A binder for this site must cover exposed hydrocarbon while accommodating the charged groups around it. The target, NADH dehydrogenase [ubiquinone] 1 alpha subcomplex assembly factor 3 from Micromonas, presents a helix and neighboring strands where leucine and isoleucine lie among acidic side chains. Burying the former is rewarding, whereas taking water from the latter is costly without a replacement partner.

Target sequence: MGAGGSSVIDTYTERGFVVGGVEHRGSVFLYQDMTLLWKVKDIAEVTQASLTAAHALRPPPDLLIVGCGARIGALPRETAEFFRDGETAVEVLDTPNAVATYNILVQEGRSVAAAMILPRTEG

Starting nanobody: QVQLQESGGGLVQAGGSLRLSCAASGITFSGYILAWYRQTPGKQRERIAIISSKGITDYVDSVKGRFTISRDDAKNTMYLQMNSLIPEDTAVYYCNLIGYRRKSTEQFWGRGTQVTVSS

In silico complex, binder last:
Amino acid sequence: MGAGGSSVIDTYTERGFVVGGVEHRGSVFLYQDMTLLWKVKDIAEVTQASLTAAHALRPPPDLLIVGCGARIGALPRETAEFFRDGETAVEVLDTPNAVATYNILVQEGRSVAAAMILPRTEG
Amino acid sequence: QVQLQESGGGLVQAGGSLRLSCAASGITFSGYILAWYRQTPGKQRERIAIISSKGITDYVDSVKGRFTISRDDAKNTMYLQMNSLIPEDTAVYYCNLIGYRRKSTEQFWGRGTQVTVSS
Repeated sequence: MGAGGSSVIDTYTERGFVVGGVEHRGSVFLYQDMTLLWKVKDIAEVTQASLTAAHALRPPPDLLIVGCGARIGALPRETAEFFRDGETAVEVLDTPNAVATYNILVQEGRSVAAAMILPRTEG
Repeated sequence: QVQLQESGGGLVQAGGSLRLSCAASGITFSGYILAWYRQTPGKQRERIAIISSKGITDYVDSVKGRFTISRDDAKNTMYLQMNSLIPEDTAVYYCNLIGYRRKSTEQFWGRGTQVTVSS
């Protein structure tokens, strides 16, 4: 149960993520009780600027879970280096694993945010 | 030194059961997230089950209802009970220990145990 302000991701579809019973079409950023549409559609597009919310929030999250789509990928080097010296550890997972991990961390009461790209079907 | 050792793998007939264990030395499981992965040749490792430090679990759809992850932190051991096995479950199964810390993540892996399900 998400008591105290953090929302779990209920489910996702090819079009979006369901949080608190509400569908958000496209990629999302979550922290505490906020869900924001995120314009990033591919892990290669992730920059410091596209993750500005991780810097603006107080308190800053201990962890940021990035769901990078259907296949595991990596943050661009510049983006990864930007977060290495900060207060937030970044973990990149394929989106199905990222959702499960984020939800578990929320349910354990951990300080965690999520940035999730839809796991689109690919061949 | 941290070492994770899987056991309980082997050959089993379809419809059968196996119980995998993962024992740790050099680290205690307490406070860590634990997971089971599996891998078939030519494919990426797939996480199939995860259990949090407080016992919250999640499973991929392909094993949900058939596999059960559990932990016994007093014995420093994790288990995977695998029921209703099918040939598609044939893989090397890996124990994974995950520590999410404020400024870093920490992972440890076992060497893997082979599970072969014959039709």

Numbering runs sequentially along each chain, without an antibody numbering scheme. Every structure and binding outcome here is predicted, and none is measured. Each variant is built on the best design so far and compared with it.

## Variant 1: R101Y+R102W

Both edits replace CDR3 arginines. Binder R101 only grazes the target, while R102 forms a salt bridge with target D62 and a backbone hydrogen bond with target A89. The variant ranks far lower, with no reliable pose, and is discarded. Losing the charge beside D62 is a plausible cause, though the edits cannot be separated.

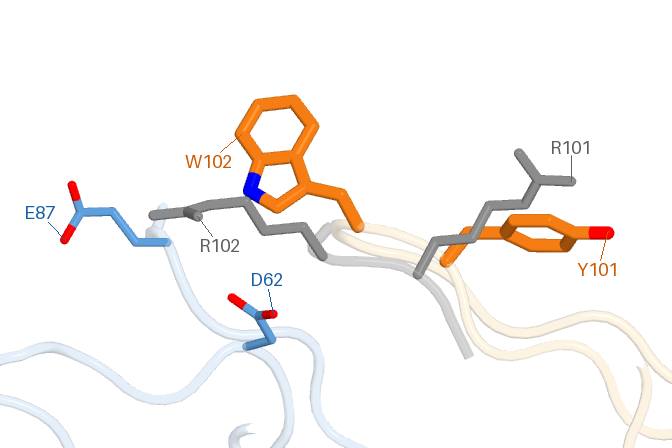
R101Y+R102W near target D62 and E87, with old side chains gray, new ones orange and target residues blue. Here and below, any dashes link polar atoms that lie close in one sampled model; some don't hold up in repeat predictions, and the text doesn't count them.

## Variant 2: I56L+T105I

Binder I56, in CDR2, rests against target Q107, and T105, in CDR3, hydrogen-bonds to target E91. The pair is computed to be favorable and is carried forward. L56 keeps the old contact, I105 packs against target L63, A89 and E91, and binder Y100 gains a hydrogen bond to E91. The likely benefit is covering nonpolar strand surface while the glutamate still has a partner.

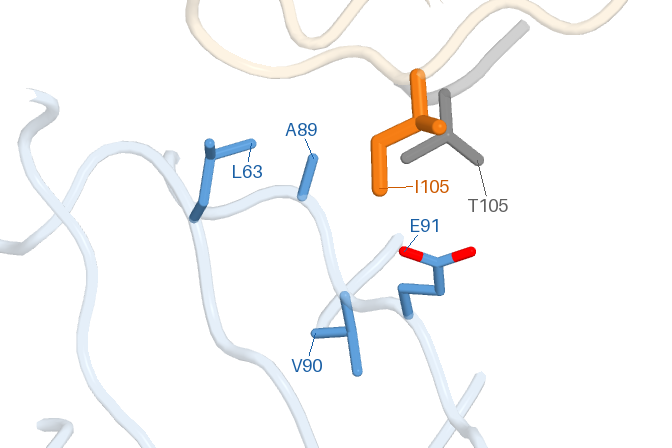
T105I beside target L63, A89, V90 and E91.

## Variant 3: I50Q+K103L

In CDR2, I50 lies against target I104; in CDR3, K103 lies against target E87. This variant ranks much lower and is dropped. Both contacts persist, but binder Y100 loses its bond to target E91, and binder I105 leaves target L63. An amide against hydrocarbon and a leucine against an acid could each be a poor match.

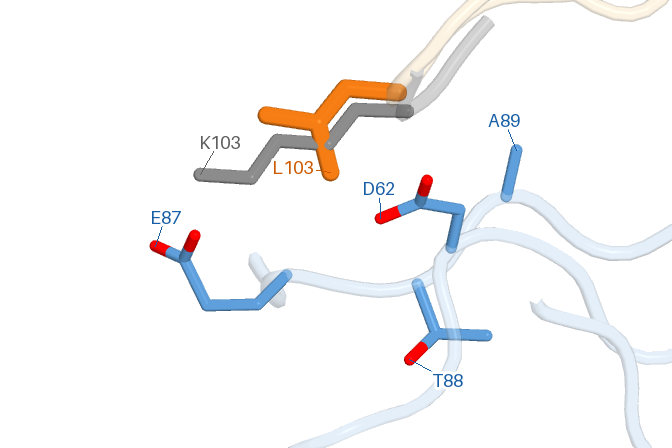
K103L near target D62, E87, T88 and A89.

## Variant 4: L56I+Y100R

Binder L56 touches target Q107. Y100, in CDR3, packs against target L63, E91, T101 and L105 and hydrogen-bonds to E91 and R110. The edits are computed to be strongly unfavorable, leaving no dependable pose. Because the starting design docks with isoleucine at 56, suspicion falls on Y100R, which removes a broadly packed ring.

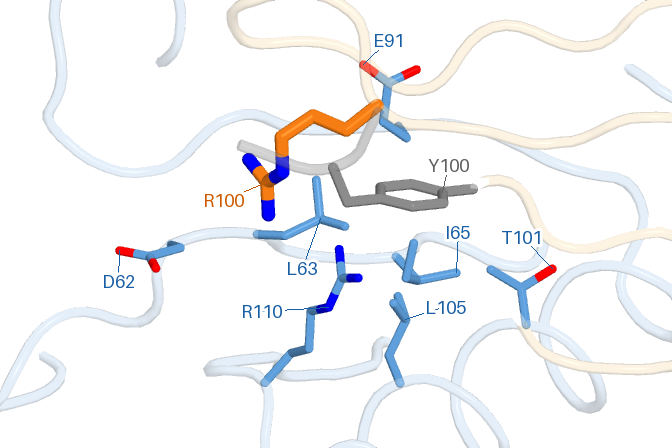
Y100R among target D62, L63, I65, E91, T101, L105 and R110.

## Variant 5: G31N+S53Y

G31, in CDR1, has no steady contact, and S53, in CDR2, hydrogen-bonds to target E108. The ranking is essentially unchanged, so neither edit is kept. N31 also finds no lasting partner, while Y53 packs against E108 and bonds to target R110, perhaps trading one interaction for another of similar worth.

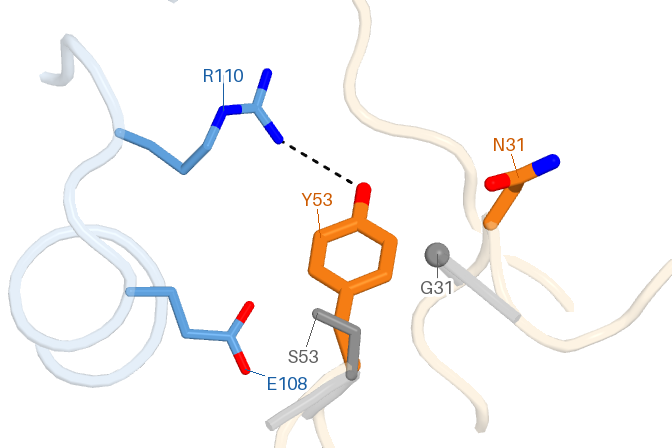
G31N+S53Y with target E108 and R110.

## Variant 6: Y100W+R102K

Binder Y100 spans the target's strands and helix, and R102 pairs with target D62. Conservative as the edits look, the variant ranks far lower and yields no trustworthy pose. Tryptophan is larger and lacks the hydroxyl, while lysine keeps the charge but not arginine's flat bonding group. Either difference might matter.

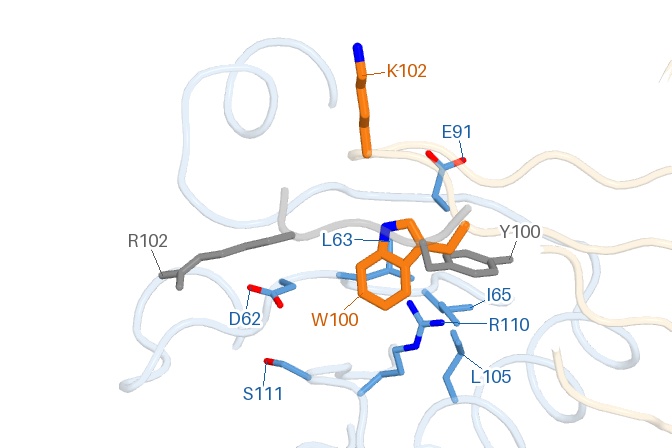
Y100W+R102K near target D62, L63, I65, E91, L105, R110 and S111.

## Variant 7: I50T+S52Y

Binder I50 contacts target I104, and S52, also in CDR2, hydrogen-bonds to target E108. Together the edits are computed to be highly unfavorable, and the pose becomes uncertain. Tyrosine may not fit where serine approaches the helix, and threonine offers I104 less hydrocarbon.

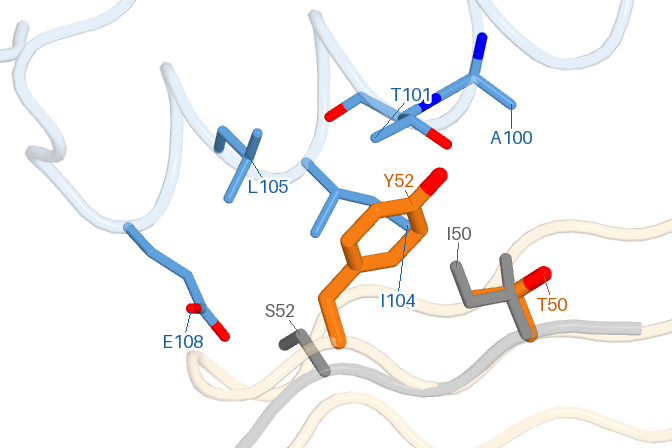
I50T+S52Y laid onto the earlier design's pose, beside target A100, T101, I104, L105 and E108.

## Variant 8: S52R+L56V

These CDR2 edits replace S52, bonded to target E108, and L56, packed against target Q107. The result ranks much lower, without a convincing pose. Arginine could in principle pair with the glutamate, but probably needs more room than this position offers. The shorter valine may also contribute.

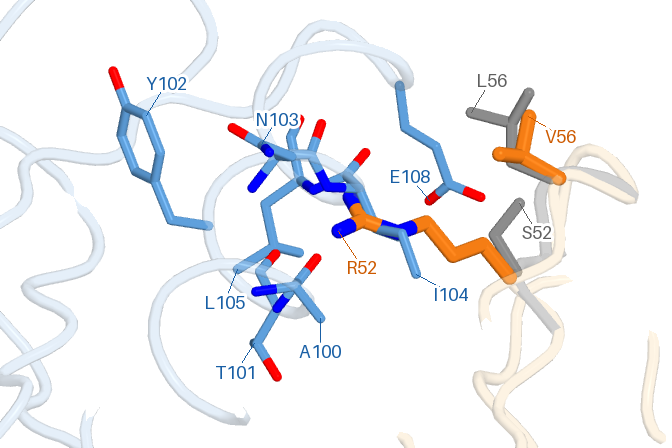
S52R+L56V laid onto the earlier design's pose, along target A100, T101, I104, L105 and E108.

## Variant 9: S53V+L56Y

Binder S53 bonds to target E108, and L56 touches target Q107. This variant ranks about level, and the best design so far stands. V53 only brushes E108, while Y56 packs against both target residues. Positions 53 and 56 appear tolerant, although a gain at one could mask a loss at the other.

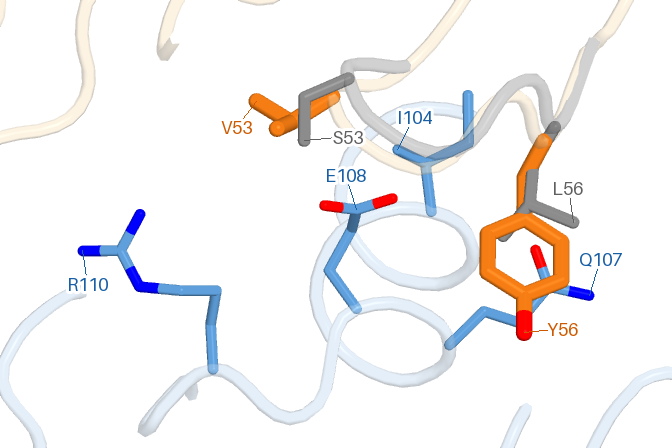
S53V+L56Y beside target I104, Q107, E108 and R110.

## Variant 10: S52R+R102H

Binder S52 and R102 engage target E108 and D62, respectively. Replacing both is computed to be very unfavorable, and no reliable pose emerges. Crowding at 52 is again plausible, and histidine, shorter and mostly neutral, is unlikely to preserve the salt bridge.

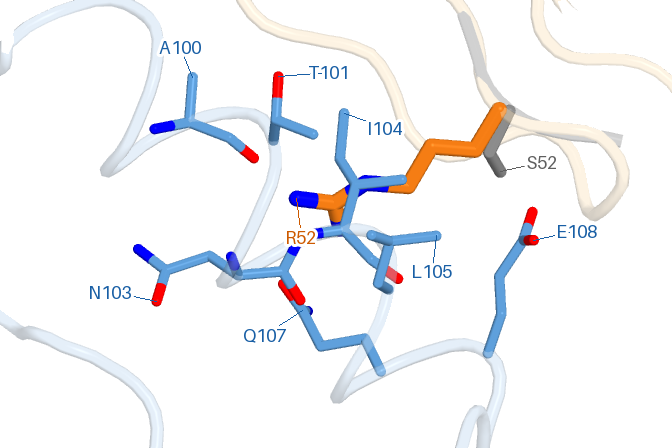
S52R laid onto the earlier design's pose, near target A100, T101, I104, L105 and E108.

## Variant 11: I33L+Q107Y

In CDR1, I33 lightly touches target I104, L105 and E108. The binder's own Q107, in CDR3, grazes target E91. The variant ranks higher and becomes the best design so far. L33 remains marginal and binder I50 loses its packing on target I104, but Y107 both packs against and hydrogen-bonds to E91. That fuller engagement probably explains the gain, though neither edit is tested alone.

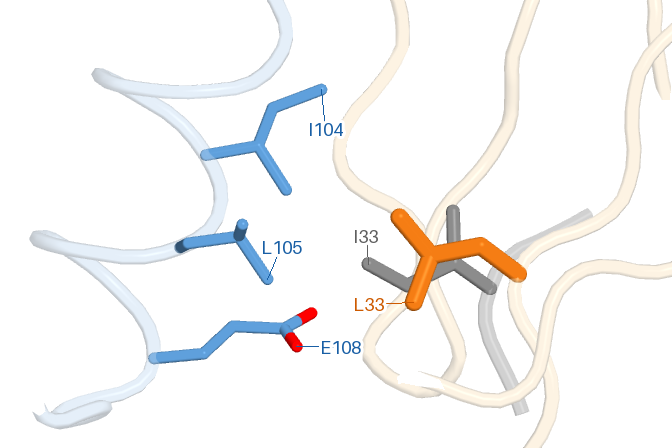
I33L facing target I104, L105 and E108.

## Variant 12: K54I+Y107D

K54, in CDR2, lies against target E108, and binder Y107 engages target E91. The pair ranks far lower and is set aside. I54 still packs against E108, but D107 has no steady contact and binder I105 leaves target L63. New contacts from binder L33 to target L105 and binder S53 to E108 do not compensate. Both edits make the binder more negative near glutamates, a likely penalty.

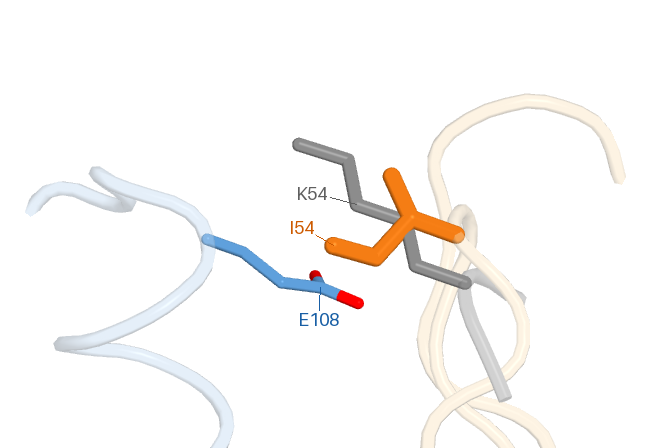
K54I next to target E108.

## Variant 13: L33Q+S104I

Binder L33 skims target I104 and E108, while S104, in CDR3, skims target L63 and A89. The edits are computed to be strongly unfavorable and are not kept. Q33 grazes target T101 and I104, the new isoleucine grazes target A89, and binder I50 regains its packing. These modest shifts do not explain so large a drop.

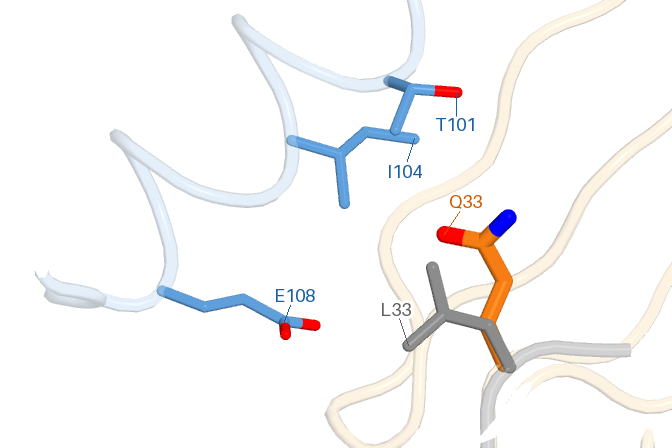
L33Q near target T101, I104 and E108.

## Variant 14: L33F+K103R

Binder L33 makes only light contact with the helix, and K103 packs against target D62 and E87. This variant ranks higher, and both edits are retained. F33 packs against target I104, L105 and E108, R103 hydrogen-bonds to the backbone of E87, and binder K54 gains a backbone bond to E108. The ring seems to fill space that leucine leaves open, though the arginine may share the credit.

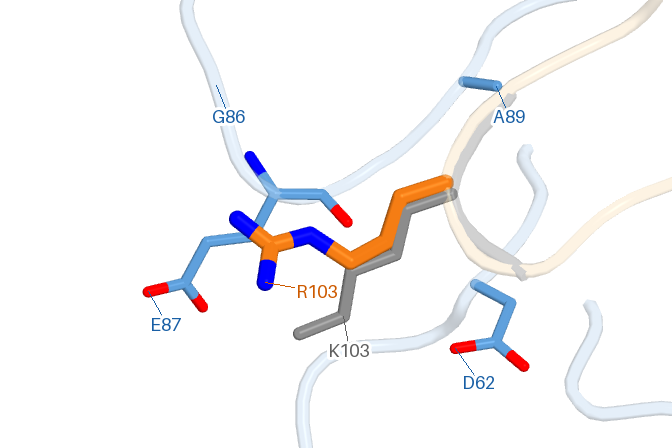
K103R beside target D62, G86, E87 and A89.

## Variant 15: S52Y+R103Y

Binder S52 bonds to target E108, and R103 to the backbone of target E87. The combination ranks much lower, with no credible pose, and is dropped. Bulk at 52 is once more a suspect, as is removing a positive charge beside the acidic loop.

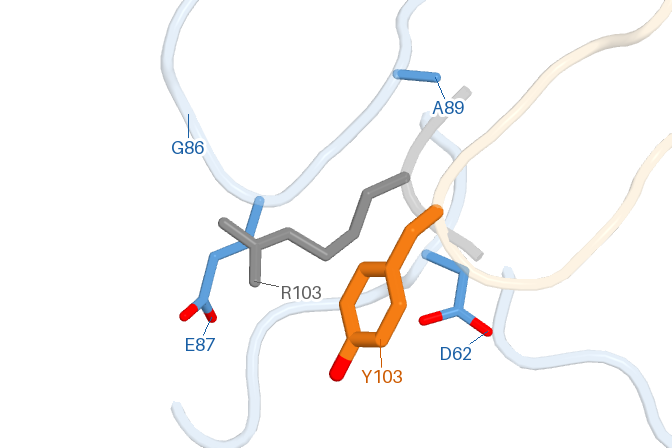
R103Y near target D62, G86, E87 and A89.

## What the target wants

The best design overall is variant 14, which carries I33F+I56L+K103R+T105I+Q107Y relative to the start. It ranks far higher than the starting design, with a confidently predicted interface.

Final sequence: QVQLQESGGGLVQAGGSLRLSCAASGITFSGYFLAWYRQTPGKQRERIAIISSKGLTDYVDSVKGRFTISRDDAKNTMYLQMNSLIPEDTAVYYCNLIGYRRRSIEYFWGRGTQVTVSS

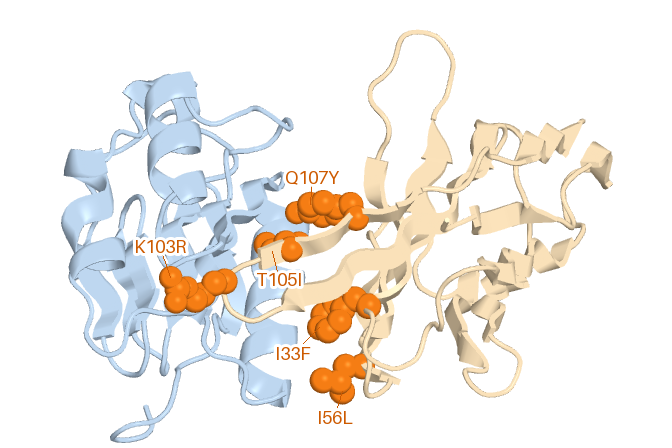
The final complex, with the target pale blue, the binder pale orange and side chains that differ from the start as orange spheres.

Because edits come in pairs, individual preferences remain inferences. On the target's strands, the predictions favor tyrosines at binder 100 and 107 bonding to target E91, with isoleucine at binder 105 covering target L63 and A89. Beside the acidic loops, they favor arginine at binder 102 for target D62 and a positive side chain at 103 for target E87.

Along the helix, they favor phenylalanine at binder 33 against target I104 and L105, and a small serine at 52 bonding to target E108, with K54 alongside. Framework R47, never edited, bonds to target N97 and T101. Binder positions 31, 53 and 56 appear more permissive.

The predictions argue against enlarging binder S52, replacing Y100 or R102, putting polar side chains at 33 or 50, and removing positive or adding negative charge near the target's acids.